Fitting a helical minibinder to a GIY-YIG domain-containing protein

Covering a nonpolar surface releases water favorably, but covering a charge or a backbone amide is costly unless a new partner replaces the water. The site on this target, a GIY-YIG domain-containing protein, posed both problems at once, with aliphatic and aromatic side chains lying among basic residues and exposed backbone. All structures here, and every gain, loss or lack of change, were computed rather than measured.

Target sequence: METYSVYIITNKPKGVLYIGVTKDLKRRIRQHKNKVHPTTFSARYNLNILVYFENHEEKESALLREKRIKKWNRDWKVELIEKTNPNWEDLISEIK

Starting binder, 89 residues: MSEKAKEALKVLKEIQKLIAKALEEGTEEAKNDALKKIEKIEPTLPEAKELKEKALEVVKKGKKPDLEDLDIIVQFLIELYEEIELKYQ

Predicted structure:
Amino acid sequence: METYSVYIITNKPKGVLYIGVTKDLKRRIRQHKNKVHPTTFSARYNLNILVYFENHEEKESALLREKRIKKWNRDWKVELIEKTNPNWEDLISEIK
Amino acid sequence: MSEKAKEALKVLKEIQKLIAKALEEGTEEAKNDALKKIEKIEPTLPEAKELKEKALEVVKKGKKPDLEDLDIIVQFLIELYEEIELKYQ
Repeated sequence: METYSVYIITNKPKGVLYIGVTKDLKRRIRQHKNKVHPTTFSARYNLNILVYFENHEEKESALLREKRIKKWNRDWKVELIEKTNPNWEDLISEIK
Repeated sequence: MSEKAKEALKVLKEIQKLIAKALEEGTEEAKNDALKKIEKIEPTLPEAKELKEKALEVVKKGKKPDLEDLDIIVQFLIELYEEIELKYQ
């Protein structure tokens, strides 16, 4: 059985947001943490904190959900995150 | 990793640095350097093409981007990286 995760990463609480989808969330988050190195310009744009995820059994369901969330107003994305993660904690340890 | 993938990633990293400089400094030279590099990117997917246009507008605006502007830039850069992975696995 394959699991597809829709996820949101950020650089800090209420910071810059990226929404993605993957079939291997733990690996993808490790890639974000390893591939986005701070430059001398700014560690502020180093999105590596997993602040939201939801699992889907079907790829199409995950893709549709990701597309919908990407089009939301920023406030709705923040509300989604804060509903389950009000302190914007890194959820990497909660990935099974 | 293929030689084409390595070359594409090098270009992506250069674009990332040019965008960061444009948004931090906001000089016409920094903005033009970033715009020239972004304009040469030819994304294949419709959503990536739309993101390119939005990213160009953010860079033209220059320093003091708001959070929505920054969301656009990050989305654009990550989508370009993912296109490279998909194309050159």

The binder initially engaged mainly through helix 4, which lay against the target's V16, Y18, Y45 and L47 and formed salt bridges with its R28, K70 and R74. Helix 1 touched target F41. Each trial applied a pair of edits to the best design so far, the incumbent. Edits always refer to binder residues.

In trial 1, L67F+V74I, the modelled interface deteriorated sharply. Both positions lie in helix 4, where L67 had rested against target R74, and V74 against target V16 and L47. Larger side chains may have crowded these sites, but no reliable pose emerged to show which was responsible.

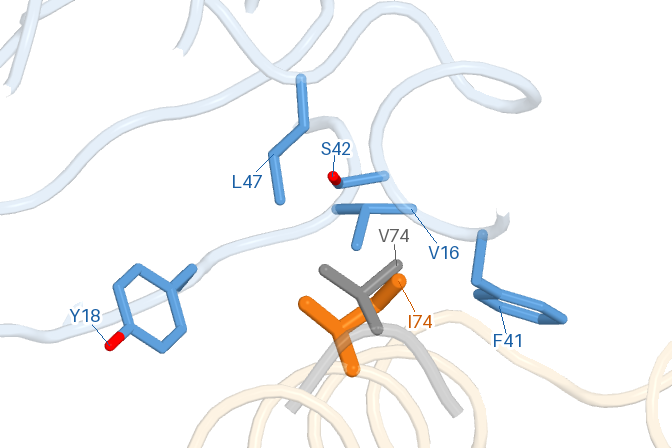
V74I near target V16 and L47, with the old side chain gray, the new one orange and target residues blue. Here and below, any dashes link polar atoms that lie close in one sampled model; the discussion ignores those that don't recur across predictions.

Trial 2, D71F+Q75N, also brought a large deterioration, leaving the binder's placement uncertain. In helix 4, D71 had hydrogen-bonded to the target's L17 backbone and formed a salt bridge with its R74, while Q75 lay against its Y18 and K70. Phenylalanine's ring can supply neither polar interaction, and asparagine has less reach than glutamine.

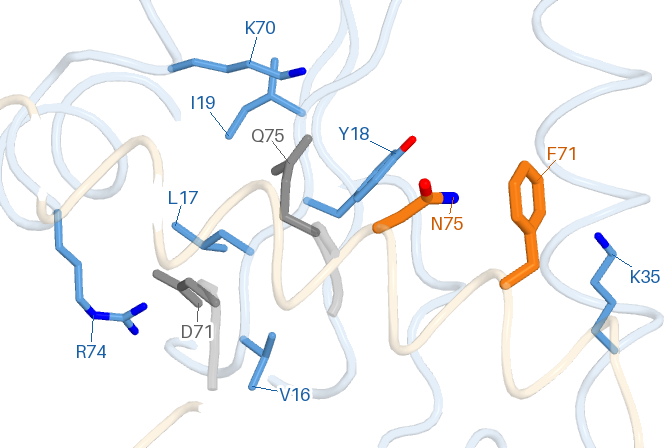
D71F+Q75N near target L17, Y18, K70 and R74.

With Q75Y+I78Y in trial 3, the modelled interface deteriorated. Y75 hydrogen-bonded to the target's L17 backbone and K77. One turn along helix 4, I78 had touched target Y18, whereas Y78 also reached target I9, H32, H37, T39 and L47, hydrogen-bonding to T39. These richer contacts did not explain the loss.

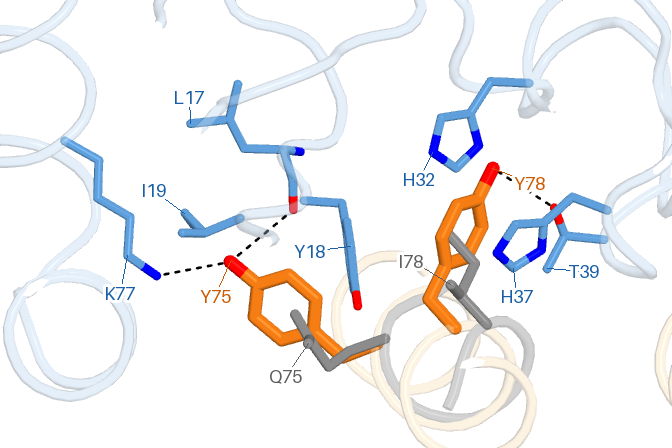
Q75Y+I78Y near target L17, Y18, H32, T39 and K77.

Trial 4 introduced K10E+L70Q, and the modelled interface improved. Position 10, in helix 1, had no persistent target contact before or after. In helix 4, Q70 retained leucine's packing against target V16 and Y45. An amide may suit this partly polar spot, or the charge reversal may have complemented the basic target from a distance. Both edits entered the incumbent.

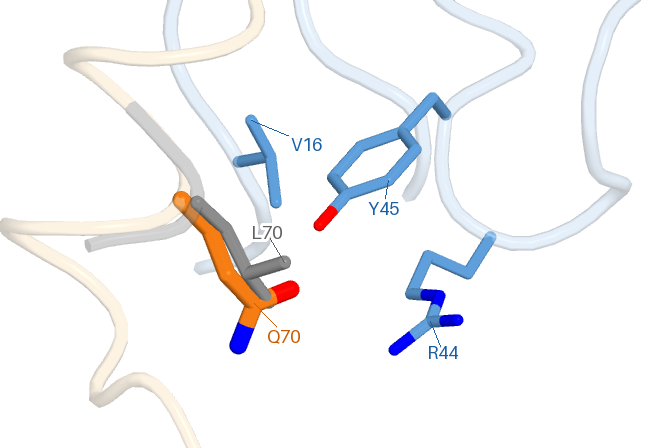
L70Q near target V16, R44 and Y45.

Q70A+L77N, in trial 5, made the modelled interface much poorer. A70 only grazed target V16 and Y45. L77, in helix 4, had packed against target F41, but N77 found no lasting partner, and binder A20 also lost F41. Shrinking one side chain and making the other polar probably left the hydrophobic surface poorly covered.

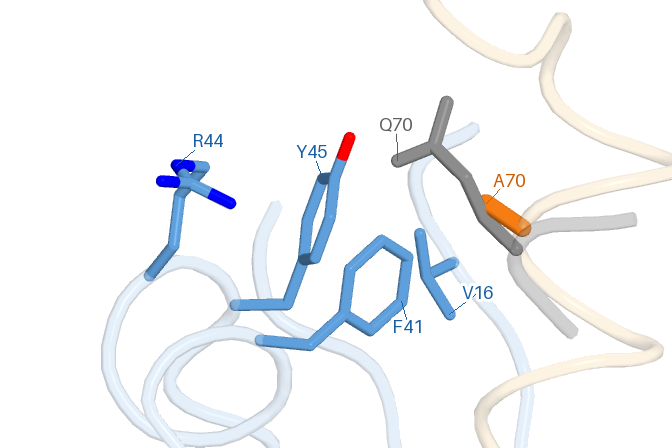
Q70A near target V16, F41 and Y45.

A large deterioration followed L67D+I78E in trial 6. D67 still touched target R74, and E78 kept target Y18 while adding a salt bridge to target K35, but binder Q70 lost target V16. The ion pair may not have repaid the cost of placing carboxylates where nonpolar side chains had packed.

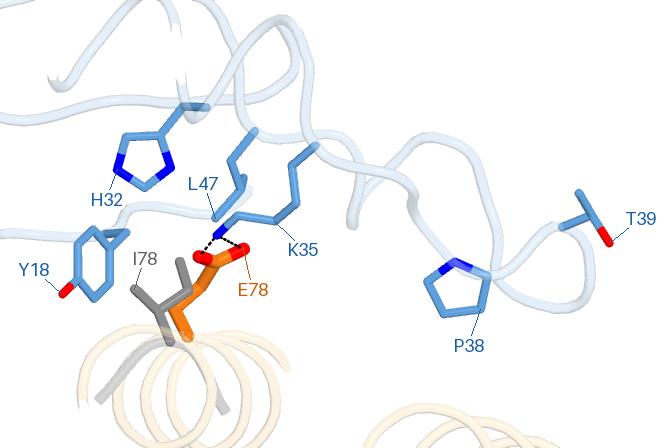
I78E near target Y18, H32 and K35.

Trial 7, L67K+E82D, left the modelled interface essentially unchanged, and the incumbent stayed. K67 kept the packing on target R74 and hydrogen-bonded to the target's K14 backbone, but brought its positive charge close to the arginine's. In helix 4, D82 preserved the salt bridge to target R28 while losing glutamate's hydrogen bond to target Y18. Gains and losses may have cancelled.

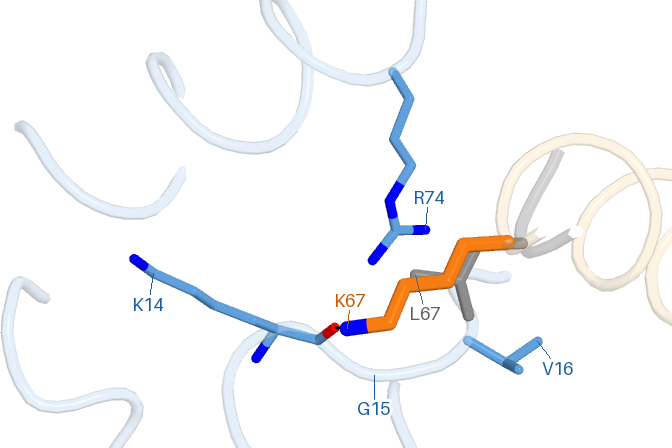
L67K near target K14, G15 and R74.

The edits of trial 8 were Q16M+L77M, and the modelled interface deteriorated. In helix 1, Q16 had lain against target P38 and F41, whereas M16 touched T39 instead. M77 kept leucine's contact with target F41. The shifted packing or methionine's flexibility could have been responsible.

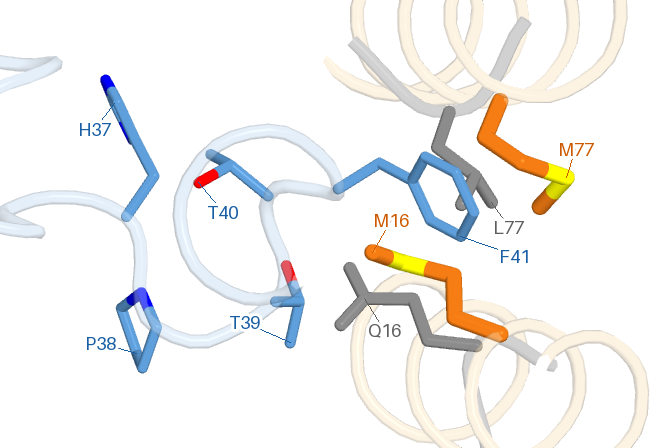
Q16M+L77M near target P38, T39 and F41.

In trial 9, Q75N+L77R, the deterioration was severe, and no dependable pose was found. In the incumbent, Q75 touched target Y18 and hydrogen-bonded to the target's I19 backbone, which a shorter amide might not reach. Arginine also put a positive charge where L77 had met target F41, on an already basic surface.

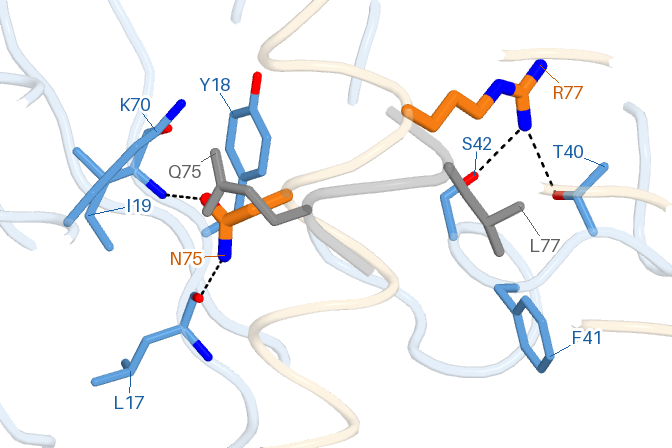
Q75N+L77R near target Y18, I19 and F41.

L67N+Q70K, in trial 10, set the modelled interface far back. N67 still touched target R74, and K70 still touched target V16 and Y45, although binder A20 lost target F41. These modest changes explained little. Asparagine offers less nonpolar surface than leucine, and the new lysine may have been unwelcome near target R44.

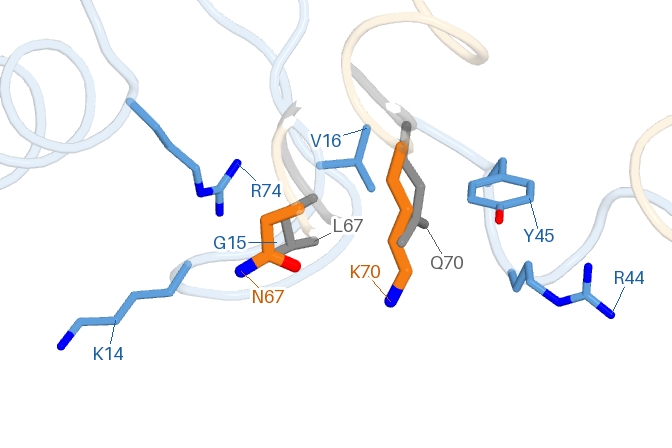
L67N+Q70K near target V16, R44, Y45 and R74.

Trial 11 combined Q16N+L67N, and again the modelled interface deteriorated greatly. N16 kept target F41 and hydrogen-bonded to target R44, but gave up P38. N67 stayed against target R74, while binder A20 lost target F41 and binder Q70 lost target Y45. Two large losses sharing L67N cast suspicion on that edit without isolating it.

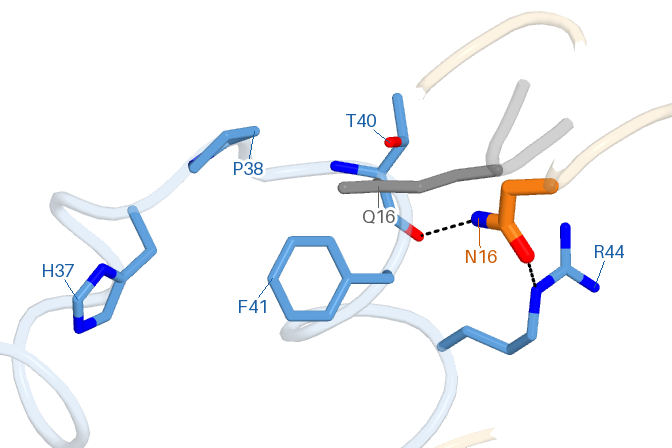
Q16N near target P38, F41 and R44.

With K13E+L77F in trial 12, the modelled interface deteriorated. In helix 1, E13 touched target T39 where lysine had made no regular contact, and binder E85 gained a salt bridge to target K35. However, F77 failed to keep leucine's contact with target F41, and binder D71 no longer packed against target L17. Hydrophobicity alone seemed insufficient at position 77.

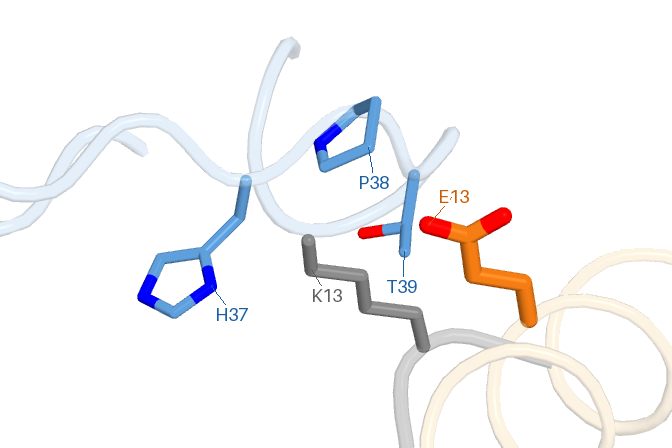
K13E near target H37, P38 and T39.

Trial 13, A20V+E82D, improved the modelled interface. In helix 1, A20 had touched target F41, whereas the larger V20 packed against target Y45. D82 again kept the salt bridge to target R28 without the bond to Y18, and binder E85 gained a hydrogen bond to target Q31. Valine plausibly added useful nonpolar cover, though neither edit was tested alone. Both were carried forward.

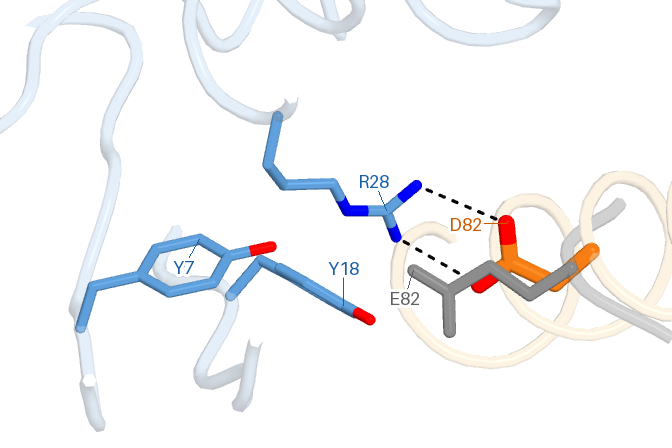
E82D near target Y7, Y18 and R28.

In trial 14, K13W+D71Y, the modelled interface deteriorated heavily and the binding pose became uncertain. K13 had only brushed target F41, but D71 had held the target's L17 backbone and R74. As in trial 2, an aromatic ring replaced that compact carboxylate, a likely cause, although the bulky tryptophan may have contributed.

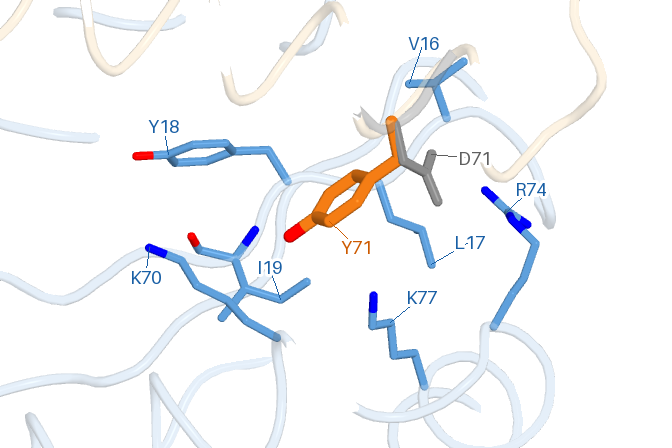
D71Y, laid onto the incumbent's pose, near target L17 and R74.

Q70N+Q75H followed in trial 15, and the modelled interface improved. N70 retained target V16 and Y45, added contact with R44 and hydrogen-bonded to Y45. H75 kept target Y18 and bonded to the target's I19 backbone, whereas Q75 in this incumbent had only packed against target Y18 and K70. Binder I73 and L77 also gained target Y45. Both new side chains appeared to combine close packing with a well-placed polar group, and the pair joined the incumbent.

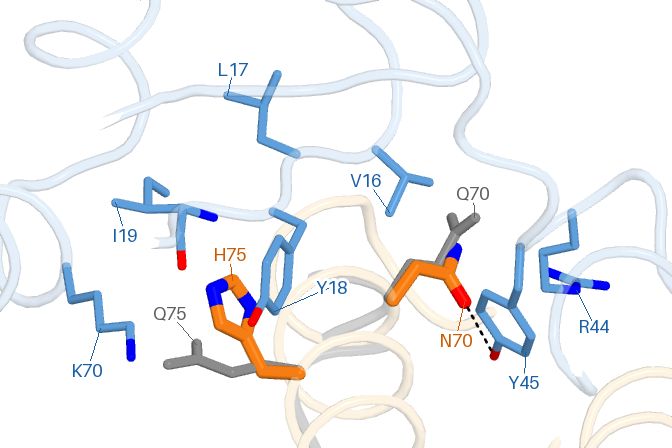
Q70N+Q75H near target V16, Y18, I19, R44 and Y45.

Trial 16, L67Y+N70F, produced a steep deterioration. Y67 added target V16 to leucine's contacts with G15 and R74. F70 kept target V16 and Y45 but lost R44 and the hydrogen bond. Binder I73 and V74 both lost target Y45, suggesting that the rings disturbed neighboring packing.

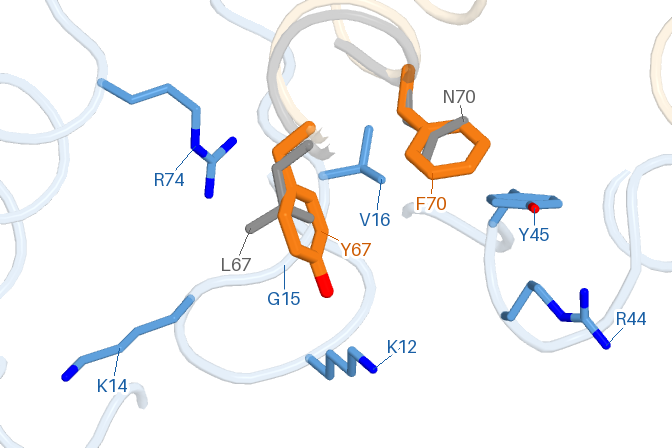
L67Y+N70F near target G15, V16, R44, Y45 and R74.

After D71N+E85H in trial 17, the modelled interface was far poorer, with no trustworthy pose. Asparagine has nearly aspartate's shape but cannot form its salt bridge with target R74, which suggested that the charge at position 71 mattered. However, E85, in helix 4, had hydrogen-bonded to target Q31, so its replacement could also have been costly.

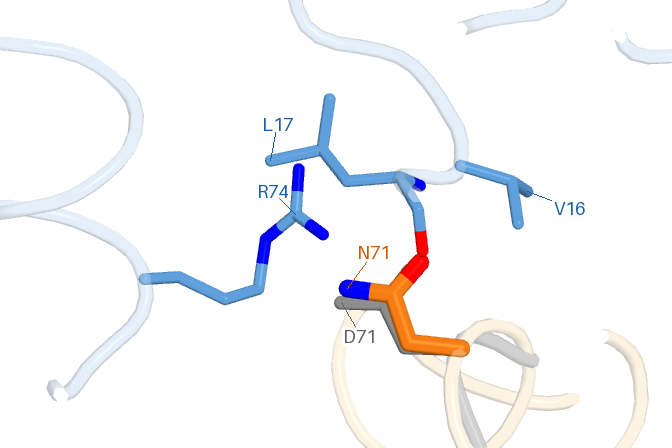
D71N, laid onto the incumbent's pose, near target V16, L17 and R74.

In trial 18, N70V+H75W, the modelled interface deteriorated drastically, and the binder could not be placed with confidence. Valine's side chain cannot reproduce N70's hydrogen bond to target Y45. Tryptophan may have been too large for the space H75 occupied beside target Y18 and the I19 backbone.

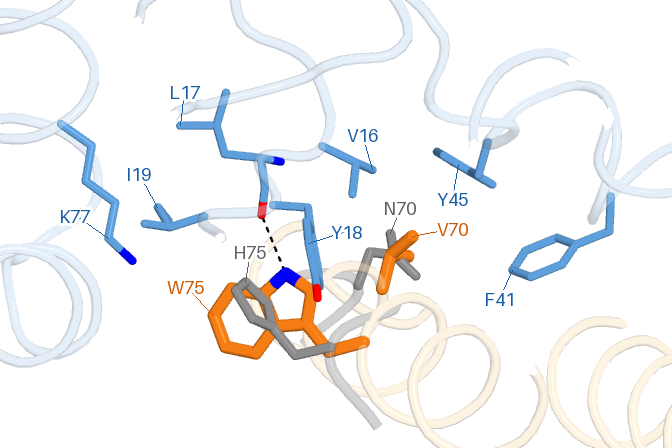
N70V+H75W near target V16, Y18, I19 and Y45.

The best design was therefore the incumbent from trial 15, carrying K10E+A20V+L70N+Q75H+E82D relative to the start. Its modelled interface was greatly improved over the original and was predicted with confidence.

Final binder: MSEKAKEALEVLKEIQKLIVKALEEGTEEAKNDALKKIEKIEPTLPEAKELKEKALEVVKKGKKPDLEDNDIIVHFLIELYDEIELKYQ

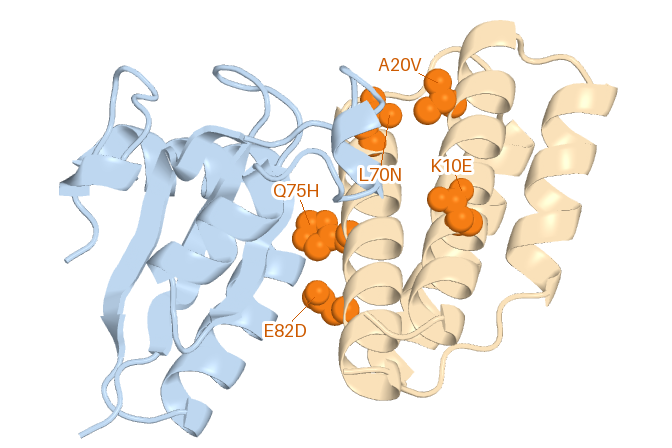
The final complex, with the target pale blue, the binder pale orange and side chains that differ from the start as orange spheres.

Because edits came in pairs, the preferences at single positions remain inferences. The predictions favor a helix 4 whose polar groups meet specific partners. Binder position 71 appears to need aspartate, facing the target's L17 backbone and R74. Position 70 favors a neutral amide, with asparagine bonding to target Y45, and position 75 favors histidine, against target Y18 and the I19 backbone. An acid at 82 pairs with target R28, and E85 reaches target Q31.

Around these, the predictions favor moderately sized aliphatic side chains: binder V20, I73, V74 and L77 against target Y45, I78 against target Y18, and L67 against target R74, where lysine also seemed tolerated. Glutamine remains the favored residue at binder 16, beside the target's P38 and T39. The predictions argue against large aromatic rings at binder 67, 70, 71, 75 and 77, short polar residues at 67, asparagine at 75, and polar or bulky replacements at 77 and 78, even when such changes add a hydrogen bond or a salt bridge.